Mutations in a minibinder against Neorickettsia sennetsu SecB

The target was the protein-export protein SecB from Neorickettsia sennetsu.

Target sequence: MPDKDEITHDAQSENEESLPLARPEGQFMKSIALDTPNSPEVFSIMKNPPEVDVQCNIDSRAIDERNGVYEVVLDLKTEARIKDKDSPDETRVAFVCKLKYCGVFTIKNLTQEQLRQTLLVEAPTLLFPFARRIIATATTDAGFPPLMLAPINFAQKYAESQRD

Starting binder sequence: SREQTRADLDEFERLNKKMKKGLSPEDVDRFLDLEAALQVRAFEAGLDGEGFDLSDPEQFEANVARFRAYLA

Co-folded model of the target and the binder:
């Protein structure tokens, strides 16, 4: 099998400043906090899967607008609660995990709407699997079964934000 | 490489199928590592980004098929 990649379009350098571009430059964990306020006692009462609440915010900013460099931060807060079978109206926090996961992107020659979609849909979609893995690992290390976050439909989230 | 991406897709599908029986923590880690690596390769390859999300179980088979078609 030839490993030549024809998608690079070798004539590209001629007009590269005019071509649409969205390139990931790097990614990193900006912050993580994991709290297990009721451990170790919670482990002895954990017979049912915890109820998980996930809050997701996406922040973006231009680092260098002239050169099309942007930061996108995926801000995830995960809170897991267990229901006490003897007191069904009471829950106990199993863990709280807050994660800020960041990507840096070079984005050029897009319309403003295409830029917003890149920052609020494509970039978070790219970052999410990495953030999902970090959270699964953190919850495992906290003594719980790994939490695999359900998918987030960033395209739907973006569409809903456009309807006031 | 194309060959490595195809091998990674094969393992990704295998782990997805195994998920119905439950994954060990090591299998979860491997699955999520593959998901992240494949999503980056798809993004770099310019596959249709709208709706192309390898974490979406509703579109898993369609998205893997699209990736394999790109590699062919």

All structures and effects of mutations described here were computed predictions, not measurements.

The first variant was V40->Q/D48->V, in the binder's second helix and the following loop. The old residues had no contacts to assign, since the starting design could not be placed reliably on SecB. Computed binding was much tighter, and this became the current lead. Q40 hydrogen-bonded to target Q27 and lay against L126 and F130, while V48 touched target E122. Glutamine probably suited a polar partner beside a hydrophobic patch, though the mutations were not tested separately.

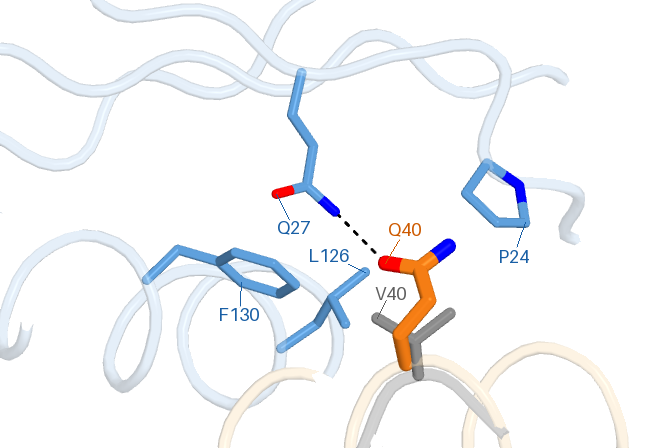
V40->Q, with the old side chain in gray, the new one in orange, and target P24, Q27, L126 and F130 in blue. Throughout, dashed lines are the polar contacts of just the one model drawn; only those that persist from model to model count as bonds in the text.

A36->S/Q40->V changed two second-helix residues: A36, which rested on target P129 and F130, and Q40, the partner of target Q27. The pair was predicted to be very harmful to binding. The binder no longer had a reliable placement. Losing the hydrogen bond and putting a hydroxyl against a nonpolar surface may both have contributed.

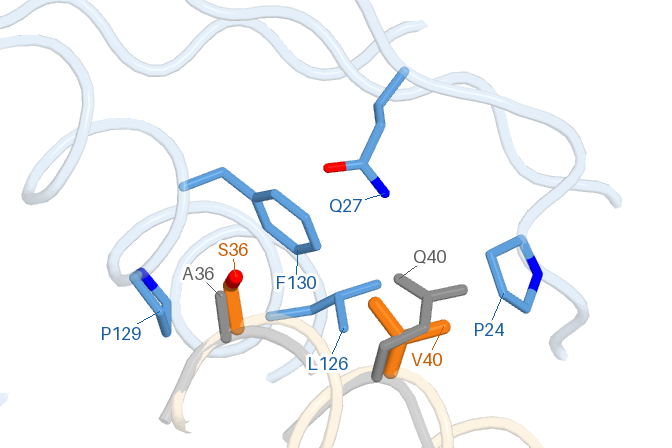
A36->S/Q40->V beside target P24, Q27, L126, P129 and F130.

A36->P/S55->L replaced the same alanine along with loop residue S55, which touched target F128. Predicted affinity improved greatly, and both mutations were carried forward. P36 kept target P129 and F130 and added R133, L55 met target P151, and binder L32 reached target A136. Contacts with target P146 were lost, as was binder D29's salt bridge to target R133. Proline often disrupts helices, but its compact ring may have fitted this surface, and leucine may have given the loop a hydrophobic anchor.

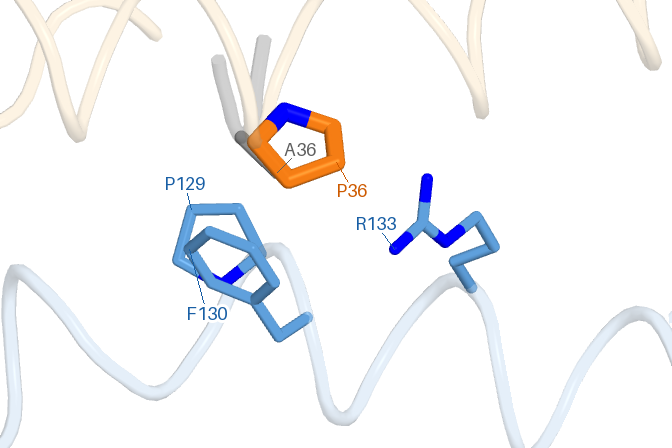
A36->P beside target P129, F130 and R133.

P36->A/Q40->L removed the proline from target P129, F130 and R133, and the glutamine from target Q27 and L126. Once these mutations were made, the modelled interaction was weakened. A36 retained target P129 and F130, and L40 lay against target L126 and F130, while binder L32 left target A136. Leucine is close to glutamine in size but has no hydrogen-bonding side chain, a plausible cost alongside the missing proline ring.

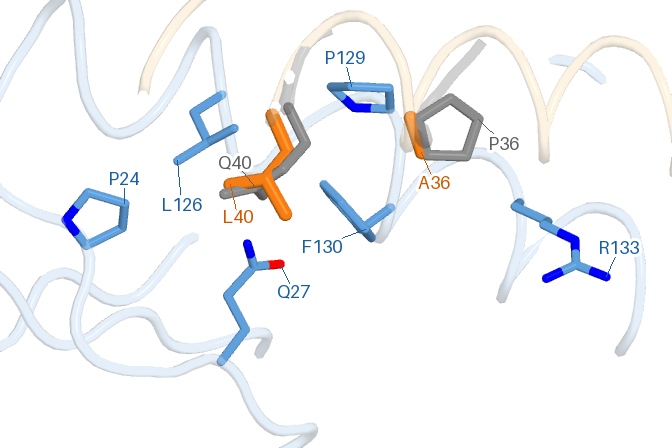
P36->A/Q40->L with target P24, Q27, L126, P129, F130 and R133.

V48->H altered the loop valine that leaned on target E122. With this mutation, the predicted complex seemed more tightly bound, and the variant became the current lead. H48 formed a hydrogen bond to target E122. A side chain able to donate a hydrogen bond was probably a better neighbor for the acidic glutamate than a hydrocarbon one.

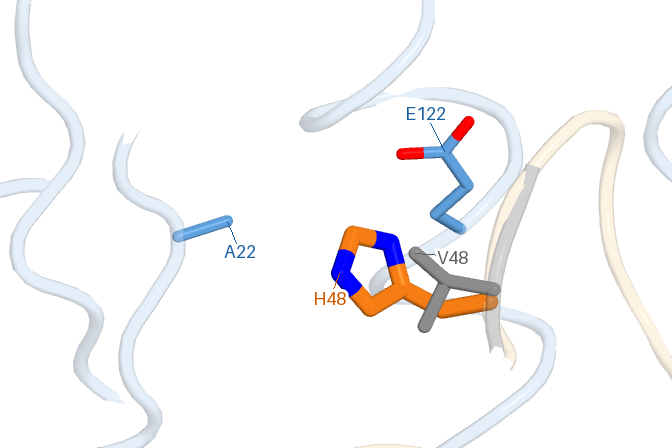
V48->H beside target A22 and E122.

D33->E/H48->I changed a second-helix aspartate salt-bridged to target R133 and the histidine bonded to target E122. With both in place, the binder was predicted to underperform the current lead. E33 only grazed target R133 despite keeping its charge. I48 touched target E122 without a hydrogen bond, the backbone of binder E50 also lost its bond to that glutamate, and binder V28 left target M148. The lost polar contacts were a likely cause, though neither mutation was isolated.

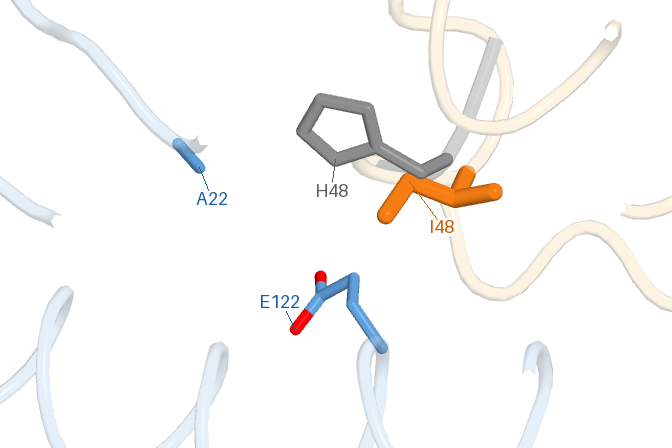
H48->I beside target A22 and E122.

V28->R/E44->R put arginines in the second helix, where V28 touched target M148 and E44 was at the fringe of target P24. Computed binding was much weaker. R28 lay against target P146 and M148, and R44 against target P24, but binder H48 lost its bond to target E122 and binder L55 left target P151. The long, positive side chains may have shifted the binder at the expense of its loop contacts.

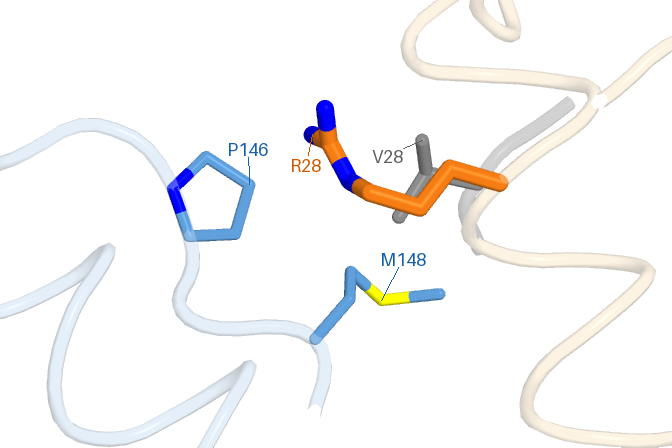
V28->R beside target P146 and M148.

F43->I replaced a second-helix phenylalanine that contacted target A22, P24, F105, E122 and L126. For predicted binding, the mutation was severely harmful. The binder settled into a different pose, with I43 on target P24, L126 and F130. Binder P36 came off target P129, and binder Q40 off target L126. The aromatic ring apparently filled a site between the target's strands and helix that the smaller, branched isoleucine could not span.

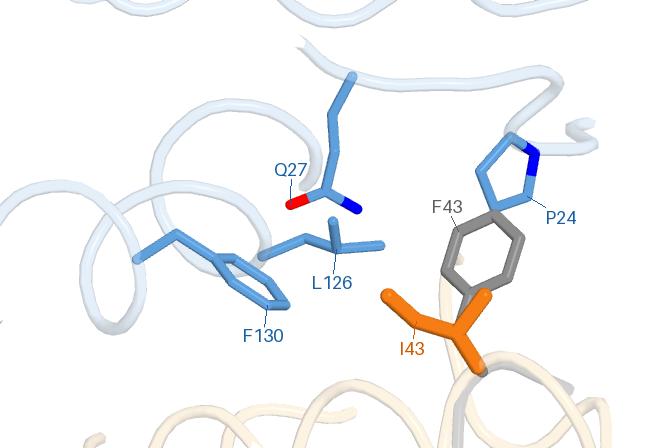
F43->I, with the old binder overlaid on the new pose, beside target P24, Q27, L126 and F130.

D33->T exchanged the aspartate paired with target R133 for a small, neutral residue. Predicted affinity was roughly maintained, and the current lead was kept with D33. T33 hardly reached target R133, so the salt bridge appeared dispensable. Surface ion pairs often add little because water solvates the separated charges well.

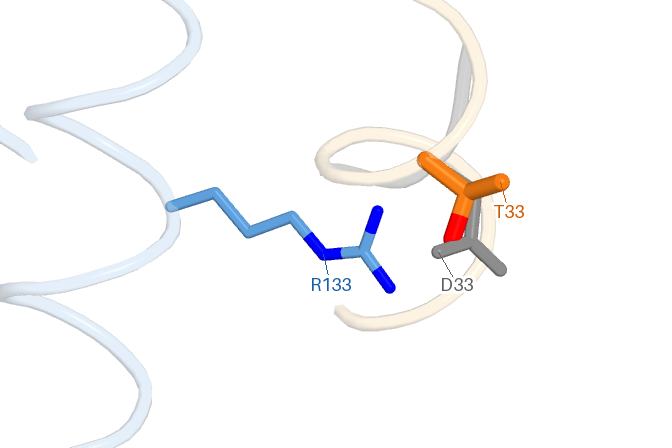
D33->T beside target R133.

M19->K/H48->L changed a first-helix methionine with no lasting target contact and the histidine bonded to target E122. Once both were made, the modelled interaction was badly undermined. K19 also stayed off the target, while L48 touched target E122, T125 and L126. Binder Q39 gained a bond to the backbone of target T125, but the bonds from binder positions 48 and 50 to target E122 disappeared, which probably mattered more.

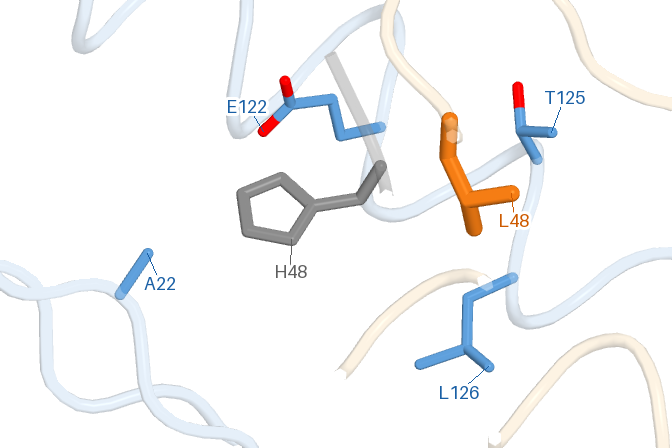
H48->L beside target A22, E122, T125 and L126.

H48->L/F52->Y combined the same replacement of target E122's partner with a hydroxyl on loop residue F52, which only brushed target T125. The predicted complex seemed far more loosely bound. Y52 remained at the margin of target T125, L48 made the same contacts as in the previous variant, and both hydrogen bonds to target E122 were again absent. The repeated pattern suggested the shared leucine as a cause without clearing the tyrosine.

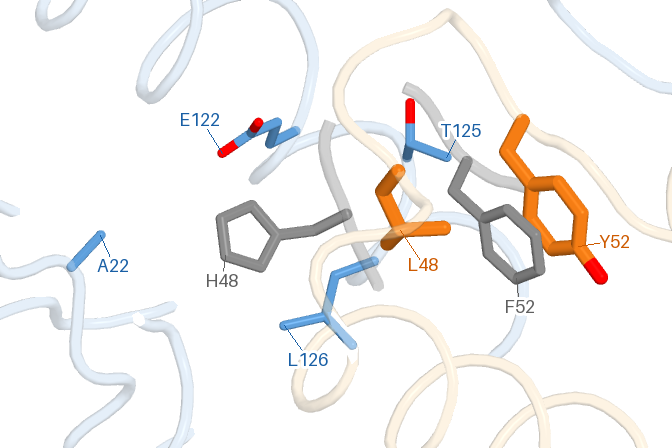
H48->L/F52->Y with target A22, E122, T125 and L126.

P36->V/Q40->V placed valines where P36 met target P129 and F130 and where Q40 met target Q27 and L126. With these in place, the binder was predicted to fall far short of the current lead. V36 touched target P129, F130 and R133, but V40 reached only target F130, and binder F43 lost target F105. Valine could not bond to target Q27, and two beta-branched residues may also have changed how the helix was seated.

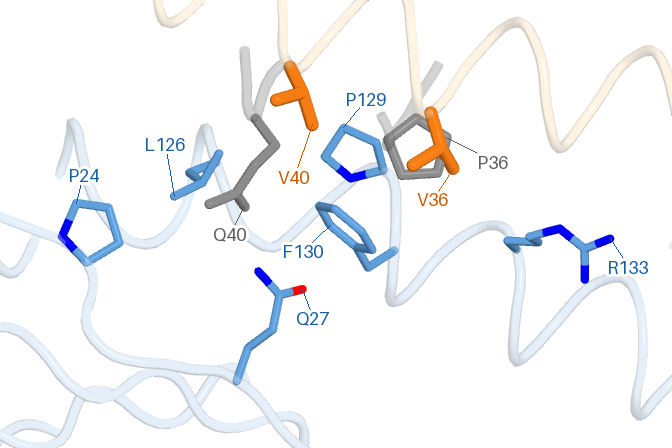
P36->V/Q40->V with target P24, Q27, L126, P129, F130 and R133.

F52->Q put a polar residue in place of the loop phenylalanine that skimmed target T125. Binding was computed to be much weaker. Q52 made equally little contact, so its own interactions with SecB did not explain the result. Binder E50 lost its backbone bond to target E122 and binder L32 left target M148, hinting that the ring had helped to hold the binder in shape.

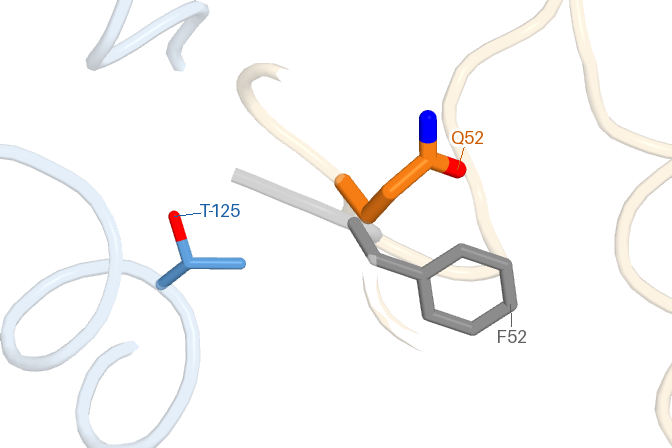
F52->Q beside target T125.

H48->L alone removed the histidine bonded to target E122. It was predicted to be highly detrimental to binding. L48 spread over target E122, T125 and L126, the backbone bond to target E122 moved from binder E50 to G49, and binder L55 left target P151. Leucine here was therefore enough for a large predicted loss, probably because broader packing could not replace the histidine's hydrogen bond. Valine and isoleucine had also fared worse than histidine.

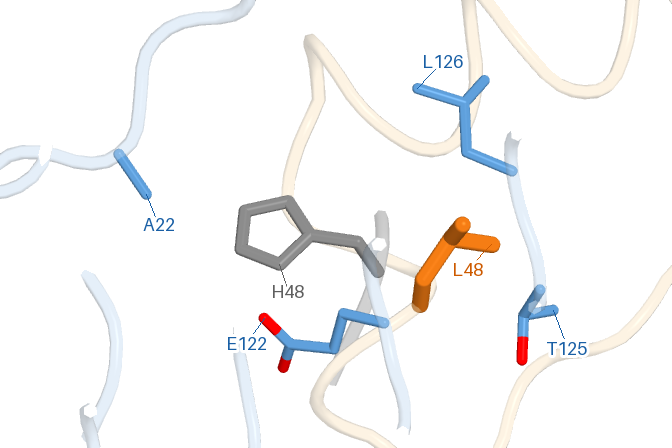
H48->L with target A22, E122, T125 and L126.

H48->L/D53->N again replaced target E122's partner and also neutralized loop residue D53, which lay against target T125. Predicted affinity worsened sharply. N53 still touched target T125, whereas L48 this time made no consistent contact with SecB. The missing histidine bond was a likely explanation, leaving the effect of the asparagine unknown.

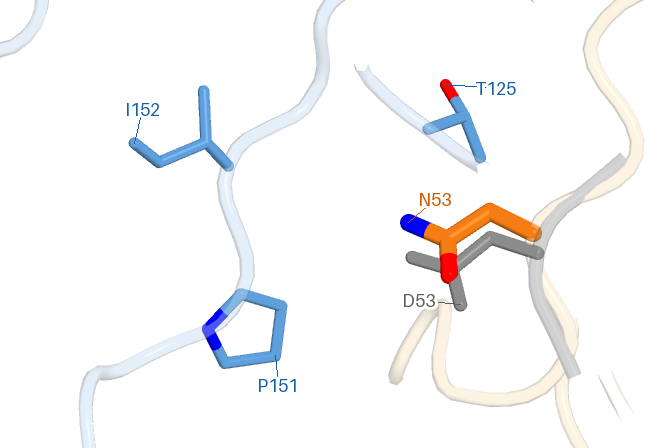
D53->N beside target T125, P151 and I152.

E35->L changed a second-helix glutamate that rested on target P129 and formed a salt bridge with R132. Once it was made, the modelled interaction was greatly weakened. L35 kept target P129 but could not pair with the arginine. Binder F31 also left target M148, binder L32 left target R132, and binder E50 lost its bond to target E122. Unlike the salt bridge from binder D33, this one seemed important, perhaps for positioning the helix.

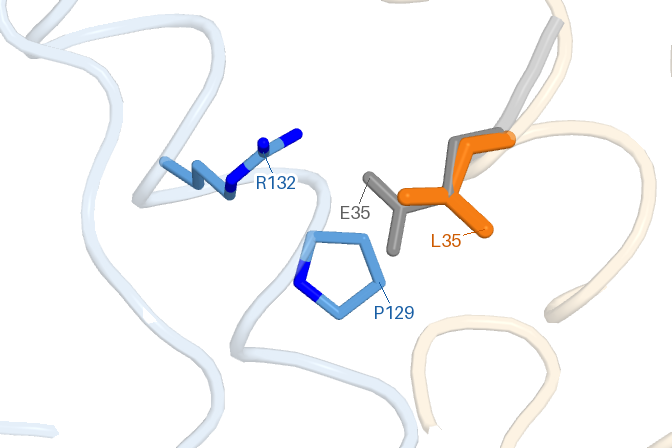
E35->L beside target P129 and R132.

F31->Q/L32->V altered neighbors in the second helix, where F31 touched target M148 and L32 touched target R132, R133, A136 and M148. With this pair, the predicted complex seemed much more loosely bound. Q31 had no stable target contact, V32 kept only target R133 and M148, and binder E35 came off target P129. A polar residue and a shorter one probably eroded the hydrophobic packing around the target's methionine, though their separate effects were unresolved.

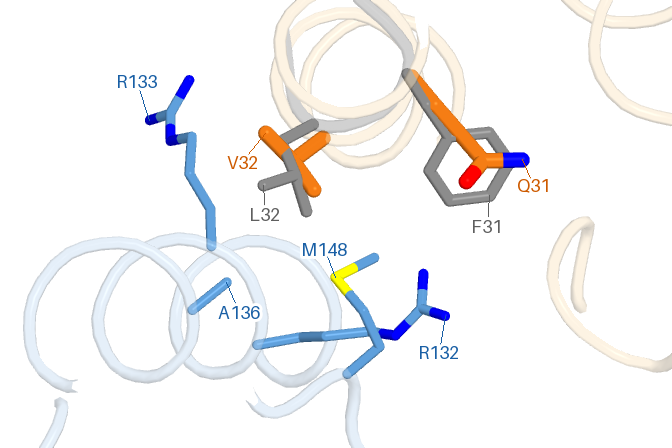
F31->Q/L32->V with target R132, R133, A136 and M148.

The best design overall was the lead established by V48->H. It carried A36->P/V40->Q/D48->H/S55->L relative to the starting design and was predicted to bind far more tightly.

Final binder sequence: SREQTRADLDEFERLNKKMKKGLSPEDVDRFLDLEPALQQRAFEAGLHGEGFDLLDPEQFEANVARFRAYLA

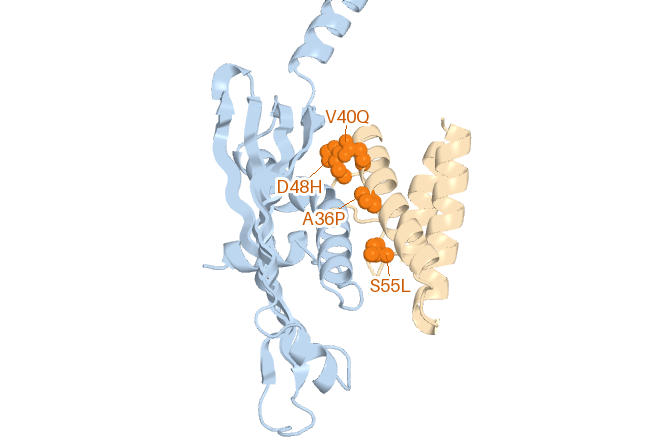
The whole final complex, with the target in pale blue, the binder in pale orange, and side chains that differ from the start as orange spheres.

The predictions favored a binder that met SecB with its second helix and the following loop. On the helix, they favored large hydrophobic residues at 31 and 32 against target M148, glutamate at 35 for target R132, and phenylalanine at 43 near target P24, F105 and L126. Proline at 36, on target P129 and F130, and glutamine at 40, bonded to target Q27, belonged to the best combination, although neither was tested alone. In the loop, the preferences were histidine at 48 to bond with target E122, phenylalanine at 52 despite its scant contact, and, less certainly, leucine at 55 on target P151. Binder position 33 tolerated losing its charge. The predictions argued against aliphatic residues at 48, leucine at 35, isoleucine at 43, glutamine at 52 and paired arginines at 28 and 44, and more generally against adding packing at the cost of the hydrogen bonds to target Q27 and E122.